# A minibinder against a Sphingomonadales glutathione S-transferase

This site asks one small chain to solve two chemical problems: covering a largely hydrophobic surface among helices, and satisfying the backbone hydrogen-bonding groups along exposed strands. The target is a glutathione S-transferase from Sphingomonadales, possibly a single domain of it. All structures and binding effects described here are inferred by computation, not observed.

Target sequence: MLEAGLPFTSVDEGPSLVGSDRLEPFHPLKKVPAAEIDGQPLFESAAICTAFADLVPDQNLVGPSGSRERALHDQWVSFTLSEMECWIWNTDMNTRVLPQEKRISAHLKQNAALFRRGARVMDQVLGESDYLVGNRFSVTDIIASFTVQWGQSQGLIDRFENLQAYLERLSQREFSTLQSVGNL

Starting binder, 64 residues: EKTMNIVILLLVIILQSRVSRYLSAKKENDDDDDDDSFDKAQIILEELKEQGLFPPVIKVKRPN

Structure prediction before any mutation:
């Protein structure tokens, strides 16, 4: 059952919270998301998601510590962020985020090639399983699918039919926030 | 105190990360550039805030 609720509170939101000194106790670069679990701060969205999944073990969103499923979750999170996402973020930096004079357009072709190299690996796995870990929906898919959709927005997954089917499968779940990400 | 479905909360956390990158990169460069991707990130942020789906620092206590 994926209907469990998690009670939480949040820091008061001032007009320009991101980048402000009010975030410094929670995030060393003054970014969001940030979290506290029993008063202990934690940053990095993937780490926060994994830690929160551990708070509701009955939901089976991540395997227990020491299990093969947990090791595979860690494998795919690391792979997704280091072999795929960093390249498409760099492309966004150099096409739309940085001021024109700081953009390095020479990175774009290399970024696409490196993202596609990682995407090919993930595409092959998803030809044999509907989900990345345990043949069931888990926090691994929540983290990875945002990166896959980001690559799709840059036109980088057209040749990867299993990744496209993966995103379609996940879209059948009732998640309005996945639709919002597509507008970036 | 609020309560949110766990899967929705995790999706919100990941979405915040992406939005935060665009907003943070602008502040680091001290630039008021009228970039399309920055404007879209700001619109998504405001929409999430209006729906109560943008808790920037999420404080939880371990369930018993």
């Amino acid at each position: 059952m994926l209907e469990a609720g998690l009670p939480f509170t949040s820091v008061d939101e001032g007009p320009s919270l991101v980048g402000s000194d009010r975030l410094e106790p929670f995030h060393p670069l003054k970014k969001v998301p940030a979290a506290e679990i029993d008063g202990q701060p934690l940053f990095e969205s993937a780490a926060i998601c994994t830690a929160f999944a551990d708070l509701v073990p009955d939901q089976n969103l991540v395997g227990p510590s020491g299990s093969r499923e947990r090791a595979l979750h860690d494998q795919w999170v690391s792979f997704t962020l280091s072999e795929m996402e960093c390249w498409i973020w760099n492309t966004d930096m150099n096409t739309r985020v940085l001021p024109q004079e700081k953009r390095i357009s020479a990175h774009l072709k290399q970024n696409a090639a490196l993202f596609r190299r990682g995407a090919r690996v993930m595409d092959q796995v998803l030809g044999e399983s509907d989900y990345l870990v345990g043949n069931r929906f888990s926090v691994t898919d929540i983290i990875a699918s945002f990166t896959v959709q980001w690559g799709q927005s840059q036109g980088l997954i057209d040749r990867f039919e299993n990744l496209q089917a993966y995103l379609e499968r996940l879209s059948q779940r009732e998640f309005s926030t996945l639709q919002s990400v597509g507008n970036l | 105190e609020k309560t949110m479905n766990i899967v929705i909360l995790l999706l919100v956390i990941i979405l915040q990360s992406r939005v935060s990158r665009y907003l943070s990169a602008k502040k680091e460069n001290d630039d008021d550039d009228d970039d399309d991707s920055f404007d879209k990130a700001q619109i998504i942020l405001e929409e999430l805030k209006e729906q109560g789906l943008f808790p920037p620092v999420i404080k939880v206590k371990r369930p018993n």

The binder lays its first helix across the target's helices and pairs two strands with the target's. Each step modifies the baseline, the best design so far. Substituted residues belong to the binder, and the partners they contact belong to the target.

## The first strand, first helix and nearby loops

Q: What follows from E1→V + K27→E?

A: The pair is predicted to be harmless, with no gain, so the baseline stays. Valine keeps glutamate's contacts with P7 and T9. E27 loses lysine's hydrogen bond to the V18 backbone, which seems dispensable.

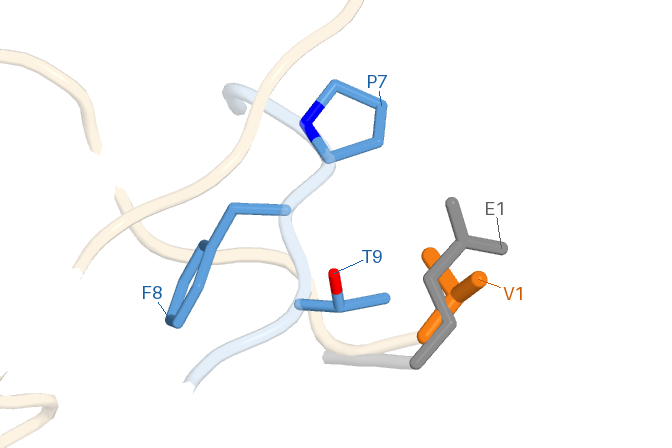
E1→V near target P7, F8 and T9, with the old side chain gray, the new one orange and target residues blue. Only one of the repeated predictions is pictured each time, with dashes for its possible hydrogen bonds; a bond that most other predictions lack is treated as absent in the text.

Q: How does L23→A + P56→N fare?

A: Computed binding hardly moves, and neither substitution is kept. Helix position 23 nearly lets go of V18. Loop position 56 loses its packing against E13, L17 and V32 and its backbone bond with A34. The contacts do not explain why this costs so little.

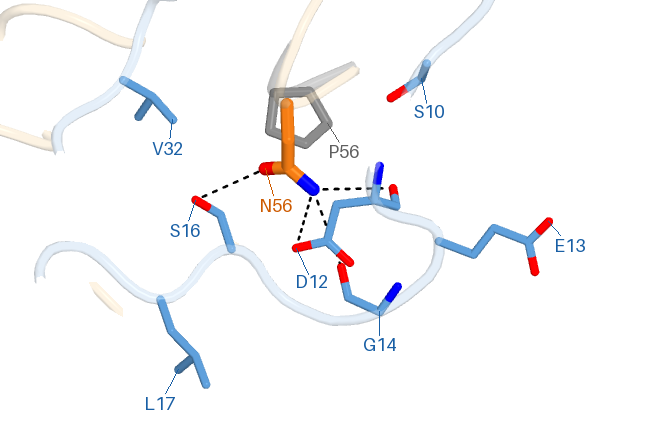
P56→N near target E13, L17 and V32.

Q: What about I13→N + R18→T, both in the first helix?

A: Computed binding goes down sharply. N13 gains a hydrogen bond to the S45 backbone but loses F52, and places an amide beside nonpolar I48 and C49. T18 touches F146 instead of arginine's W150, V181 and L184. Burying a polar group or losing that reach could each be costly.

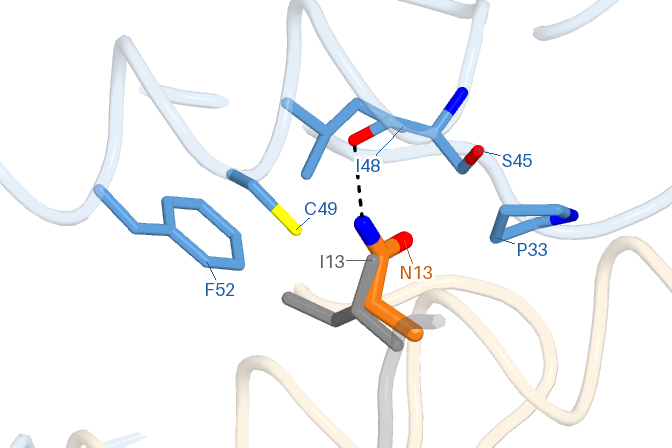
I13→N among target P33, S45, I48, C49 and F52.

Q: What does K2→R + I14→M do?

A: It is predicted to be helpful and becomes the baseline. R2 keeps lysine's packing and backbone bond with F8. In the helix, M14 retains S45, C49 and F146 and adds I143. Flexible, unbranched methionine plausibly fits deeper than isoleucine, though its contribution is not isolated.

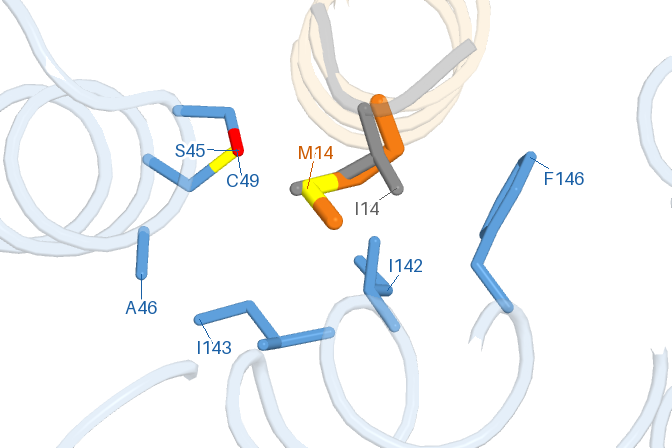
I14→M among target S45, C49, I143 and F146.

## The chain ends and second helix

Q: How does the design respond to M4→S + P63→N?

A: The calculation disfavors the pair. M4 lay against F8 and formed a backbone bond with L6; serine does neither, and the binder's R2 also loses its bond with F8. Position 63, near the chain's end, has little contact either way, so a loosened first strand is the likelier cause.

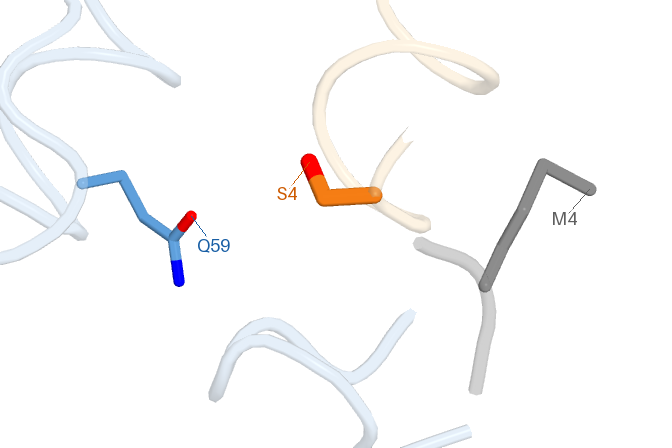
M4→S near target Q59, with the old binder laid onto the new pose.

Q: And I44→T + K61→R?

A: Predicted affinity is essentially unchanged, as is the baseline. Threonine gives up the second helix's contacts from position 44 to S180 and L184, suggesting they are peripheral. Either basic residue at loop position 61 merely grazes D38.

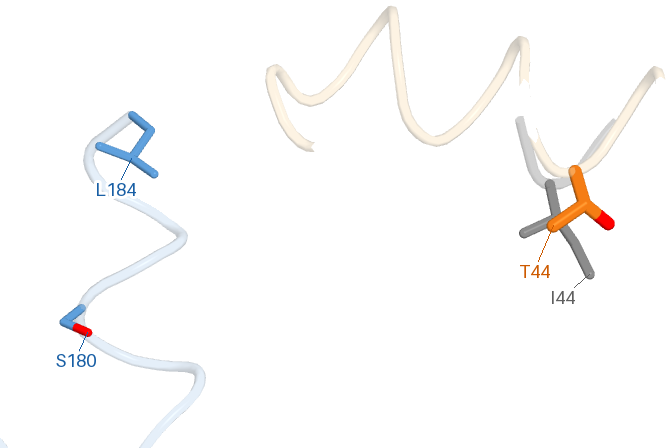
I44→T near target S180 and L184.

## The first helix face and its surroundings

Q: What happens with L10→R + I58→R?

A: The pair is expected to reduce affinity severely. Helix residue L10 sat against C49, F52 and I142, and strand residue I58 against F8 and F52. No reliable bound arrangement emerges, so the new contacts are unknown. Two charges probably cannot be accommodated around hydrophobic F52.

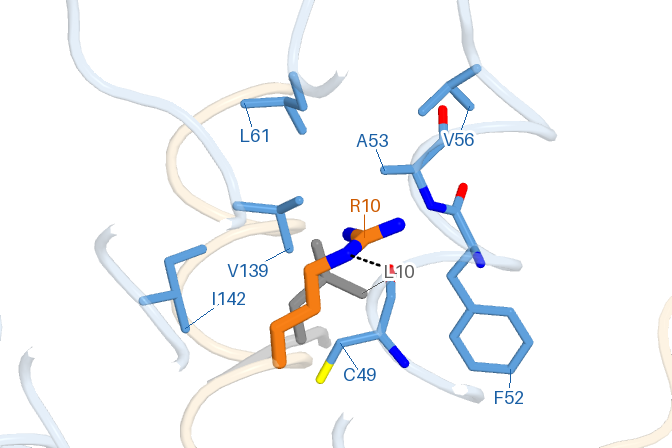
L10→R near target C49, F52, V139 and I142.

Q: Where does L11→G + P63→V lead?

A: The calculation is indifferent, and the baseline stands. Glycine gives up leucine's packing against F146, F175 and T177, while V63 has no steady partner. The binder's V7 and I8 pick up F175, which may compensate.

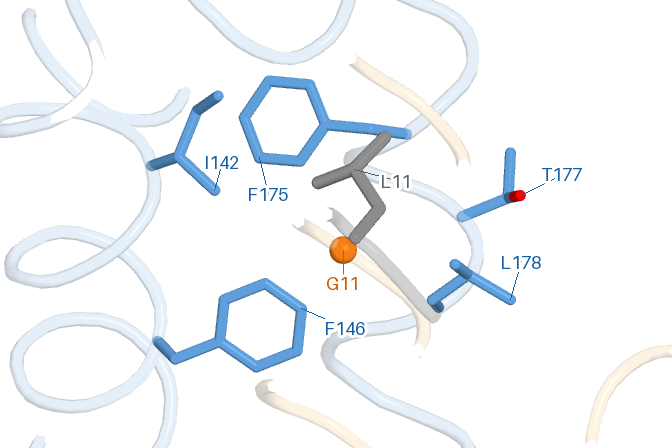
L11→G near target F146, F175 and T177.

Q: What is the effect of S17→W + F54→H?

A: Computed binding goes down. In the helix, tryptophan keeps P33 and reaches E85, F146 and W150, but forfeits serine's hydrogen bond to S45. In the loop, histidine loses phenylalanine's contact with V32. Either substitution may be responsible, and the added surface does not make up the loss.

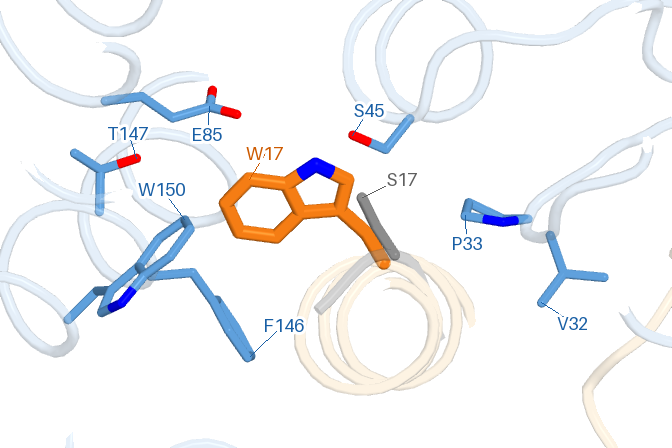
S17→W among target P33, S45, E85, F146 and W150.

Q: What comes of the loop substitutions D35→Y + K61→N?

A: They are predicted to be harmless but bring no advantage, and are dropped. Tyrosine settles against V97 and P99, where aspartate only skimmed R96 and V97, while the binder's N29 loses P99. Position 61 remains marginal.

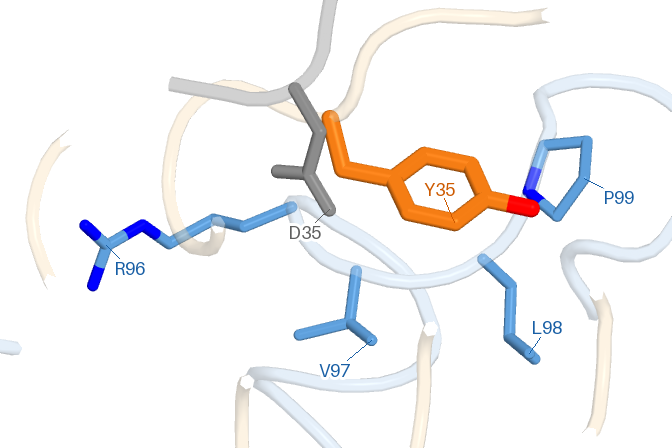
D35→Y near target R96, V97 and P99.

Q: How about L11→I + M14→F?

A: This combination is disfavored by the calculation. I11 keeps F146 but loses F175 and T177. F14 keeps methionine's partners and adds A46, yet the binder's I13 loses I48 and its S17 loses the S45 hydrogen bond. Since glycine was tolerated at 11, a rigid ring nudging the helix at 14 is a plausible explanation.

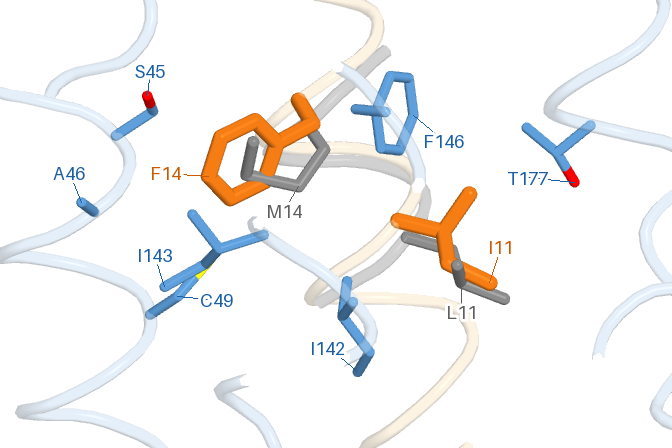
M14→F + L11→I near target A46, C49, I143, F146 and T177.

## The second strand and the helix alongside

Q: What results from F54→H + V57→W?

A: The pair is predicted to be harmful. Strand residue W57 keeps V11 and F26, trades A34 for L17, R22 and L23, and hydrogen-bonds to E36. H54 again loses V32. Both designs carrying this histidine decline, which casts suspicion on it without clearing either tryptophan.

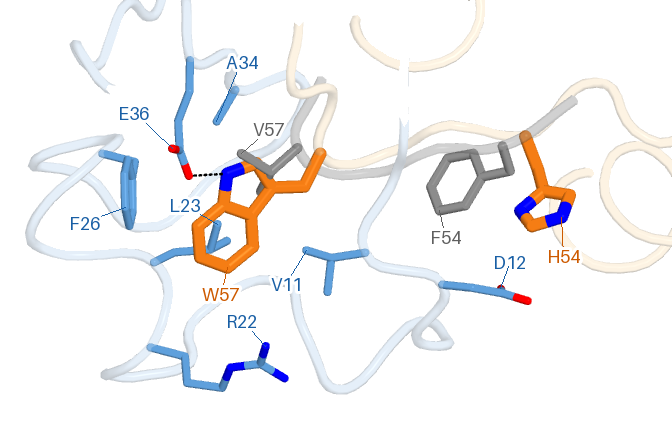
V57→W + F54→H near target V11, D12, R22, L23, F26 and E36.

Q: What does E1→D + K59→I change?

A: It is expected to reduce affinity. The shorter D1 slips from P7 and T9. I59 keeps the backbone bond with T9 and the E36 contact but loses F26, perhaps because it lacks lysine's length.

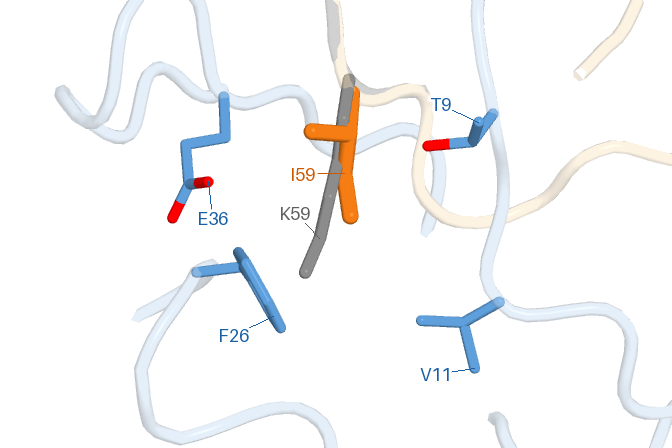
K59→I near target T9, V11, F26 and E36.

Q: How does L10→A + V60→I turn out?

A: Computed binding falls. A10 still touches C49 and I142 but no longer F52. I60 preserves its backbone bonds with E36 and D38 yet loses I37, and the binder's R62 loses packing against I37 and D38. An underfilled helix site or a crowded strand could account for this.

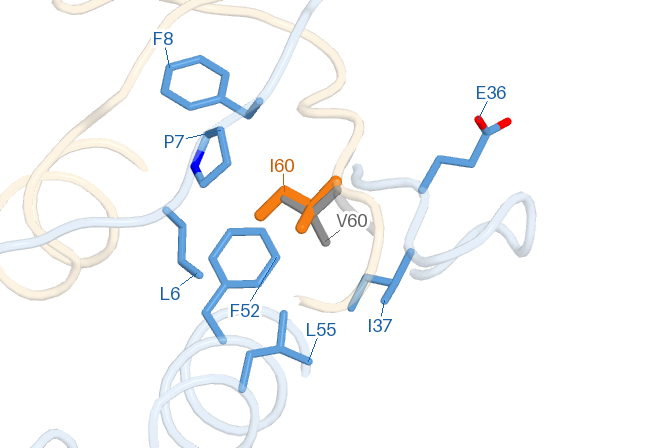
V60→I among target L6, F8, I37, F52 and L55.

Q: What follows from L11→F + K59→F?

A: The pair is expected to enhance affinity and becomes the baseline. F11 keeps F146 and T177, loses F175 and gains F137, I142 and E174. F59 retains the T9 backbone bond, F26 and E36, and spreads over T9, S10 and V11. Both flat rings appear to cover more surface, and the credit cannot be divided.

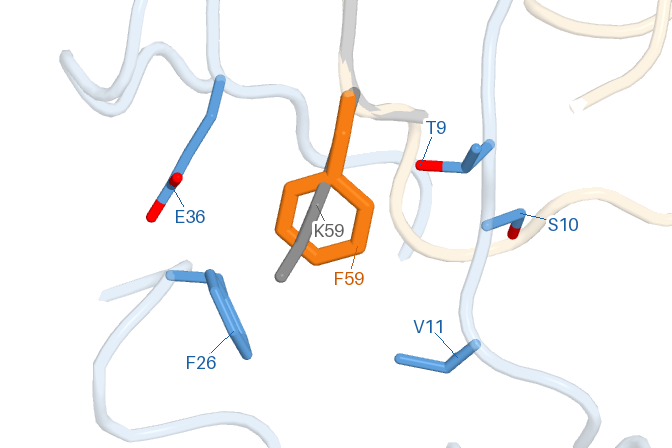
K59→F near target T9, S10, V11, F26 and E36.

Q: What about F59→W + R62→Q?

A: The calculation strongly disfavors it. W59 loses the T9 backbone bond and nearly all of phenylalanine's packing. Neutral Q62, in the terminal loop, loses arginine's salt bridge and backbone hydrogen bond with D38. An oversized ring, a missing charge pair or both may unseat the strand.

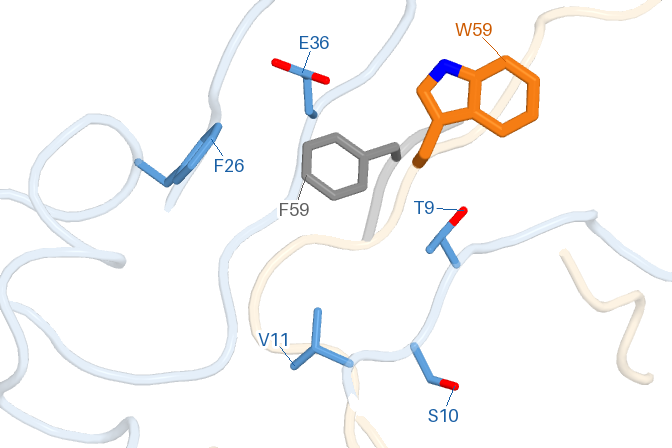
F59→W near target T9, S10, V11, F26 and E36.

## The whole interface

The best design carries K2→R + L11→F + I14→M + K59→F. Its predicted binding is far better than the starting design's, and its interface is modelled with confidence.

Final binder: ERTMNIVILLFVIMLQSRVSRYLSAKKENDDDDDDDSFDKAQIILEELKEQGLFPPVIFVKRPN

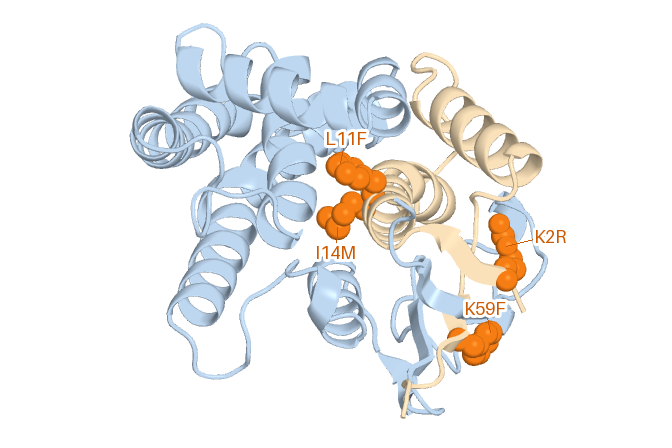
The final complex, with the target pale blue, the binder pale orange and side chains differing from the start as orange spheres.

Substitutions came in pairs, so preferences at single positions remain inferences. The predictions favor a hydrophobic helix face: binder L10 and I13 against target C49 and F52, flexible M14 reaching target I143, and aromatic F11 between target F137 and F146. Beside these, they favor the binder's small, hydrogen-bonding S17 at target S45 and its long R18 against target W150.

Along the strands, they favor intact backbone pairing supported by binder M4, I58, F59 and a compact V60, with binder R62 countering the charge of target D38. Binder positions 23, 27, 35, 44 and 61 appear more forgiving. The calculations argue against polar or charged groups near target F52 and against designs with larger rings at binder positions 14, 17, 57 or, beyond phenylalanine, 59. Histidine at binder position 54 is also suspect.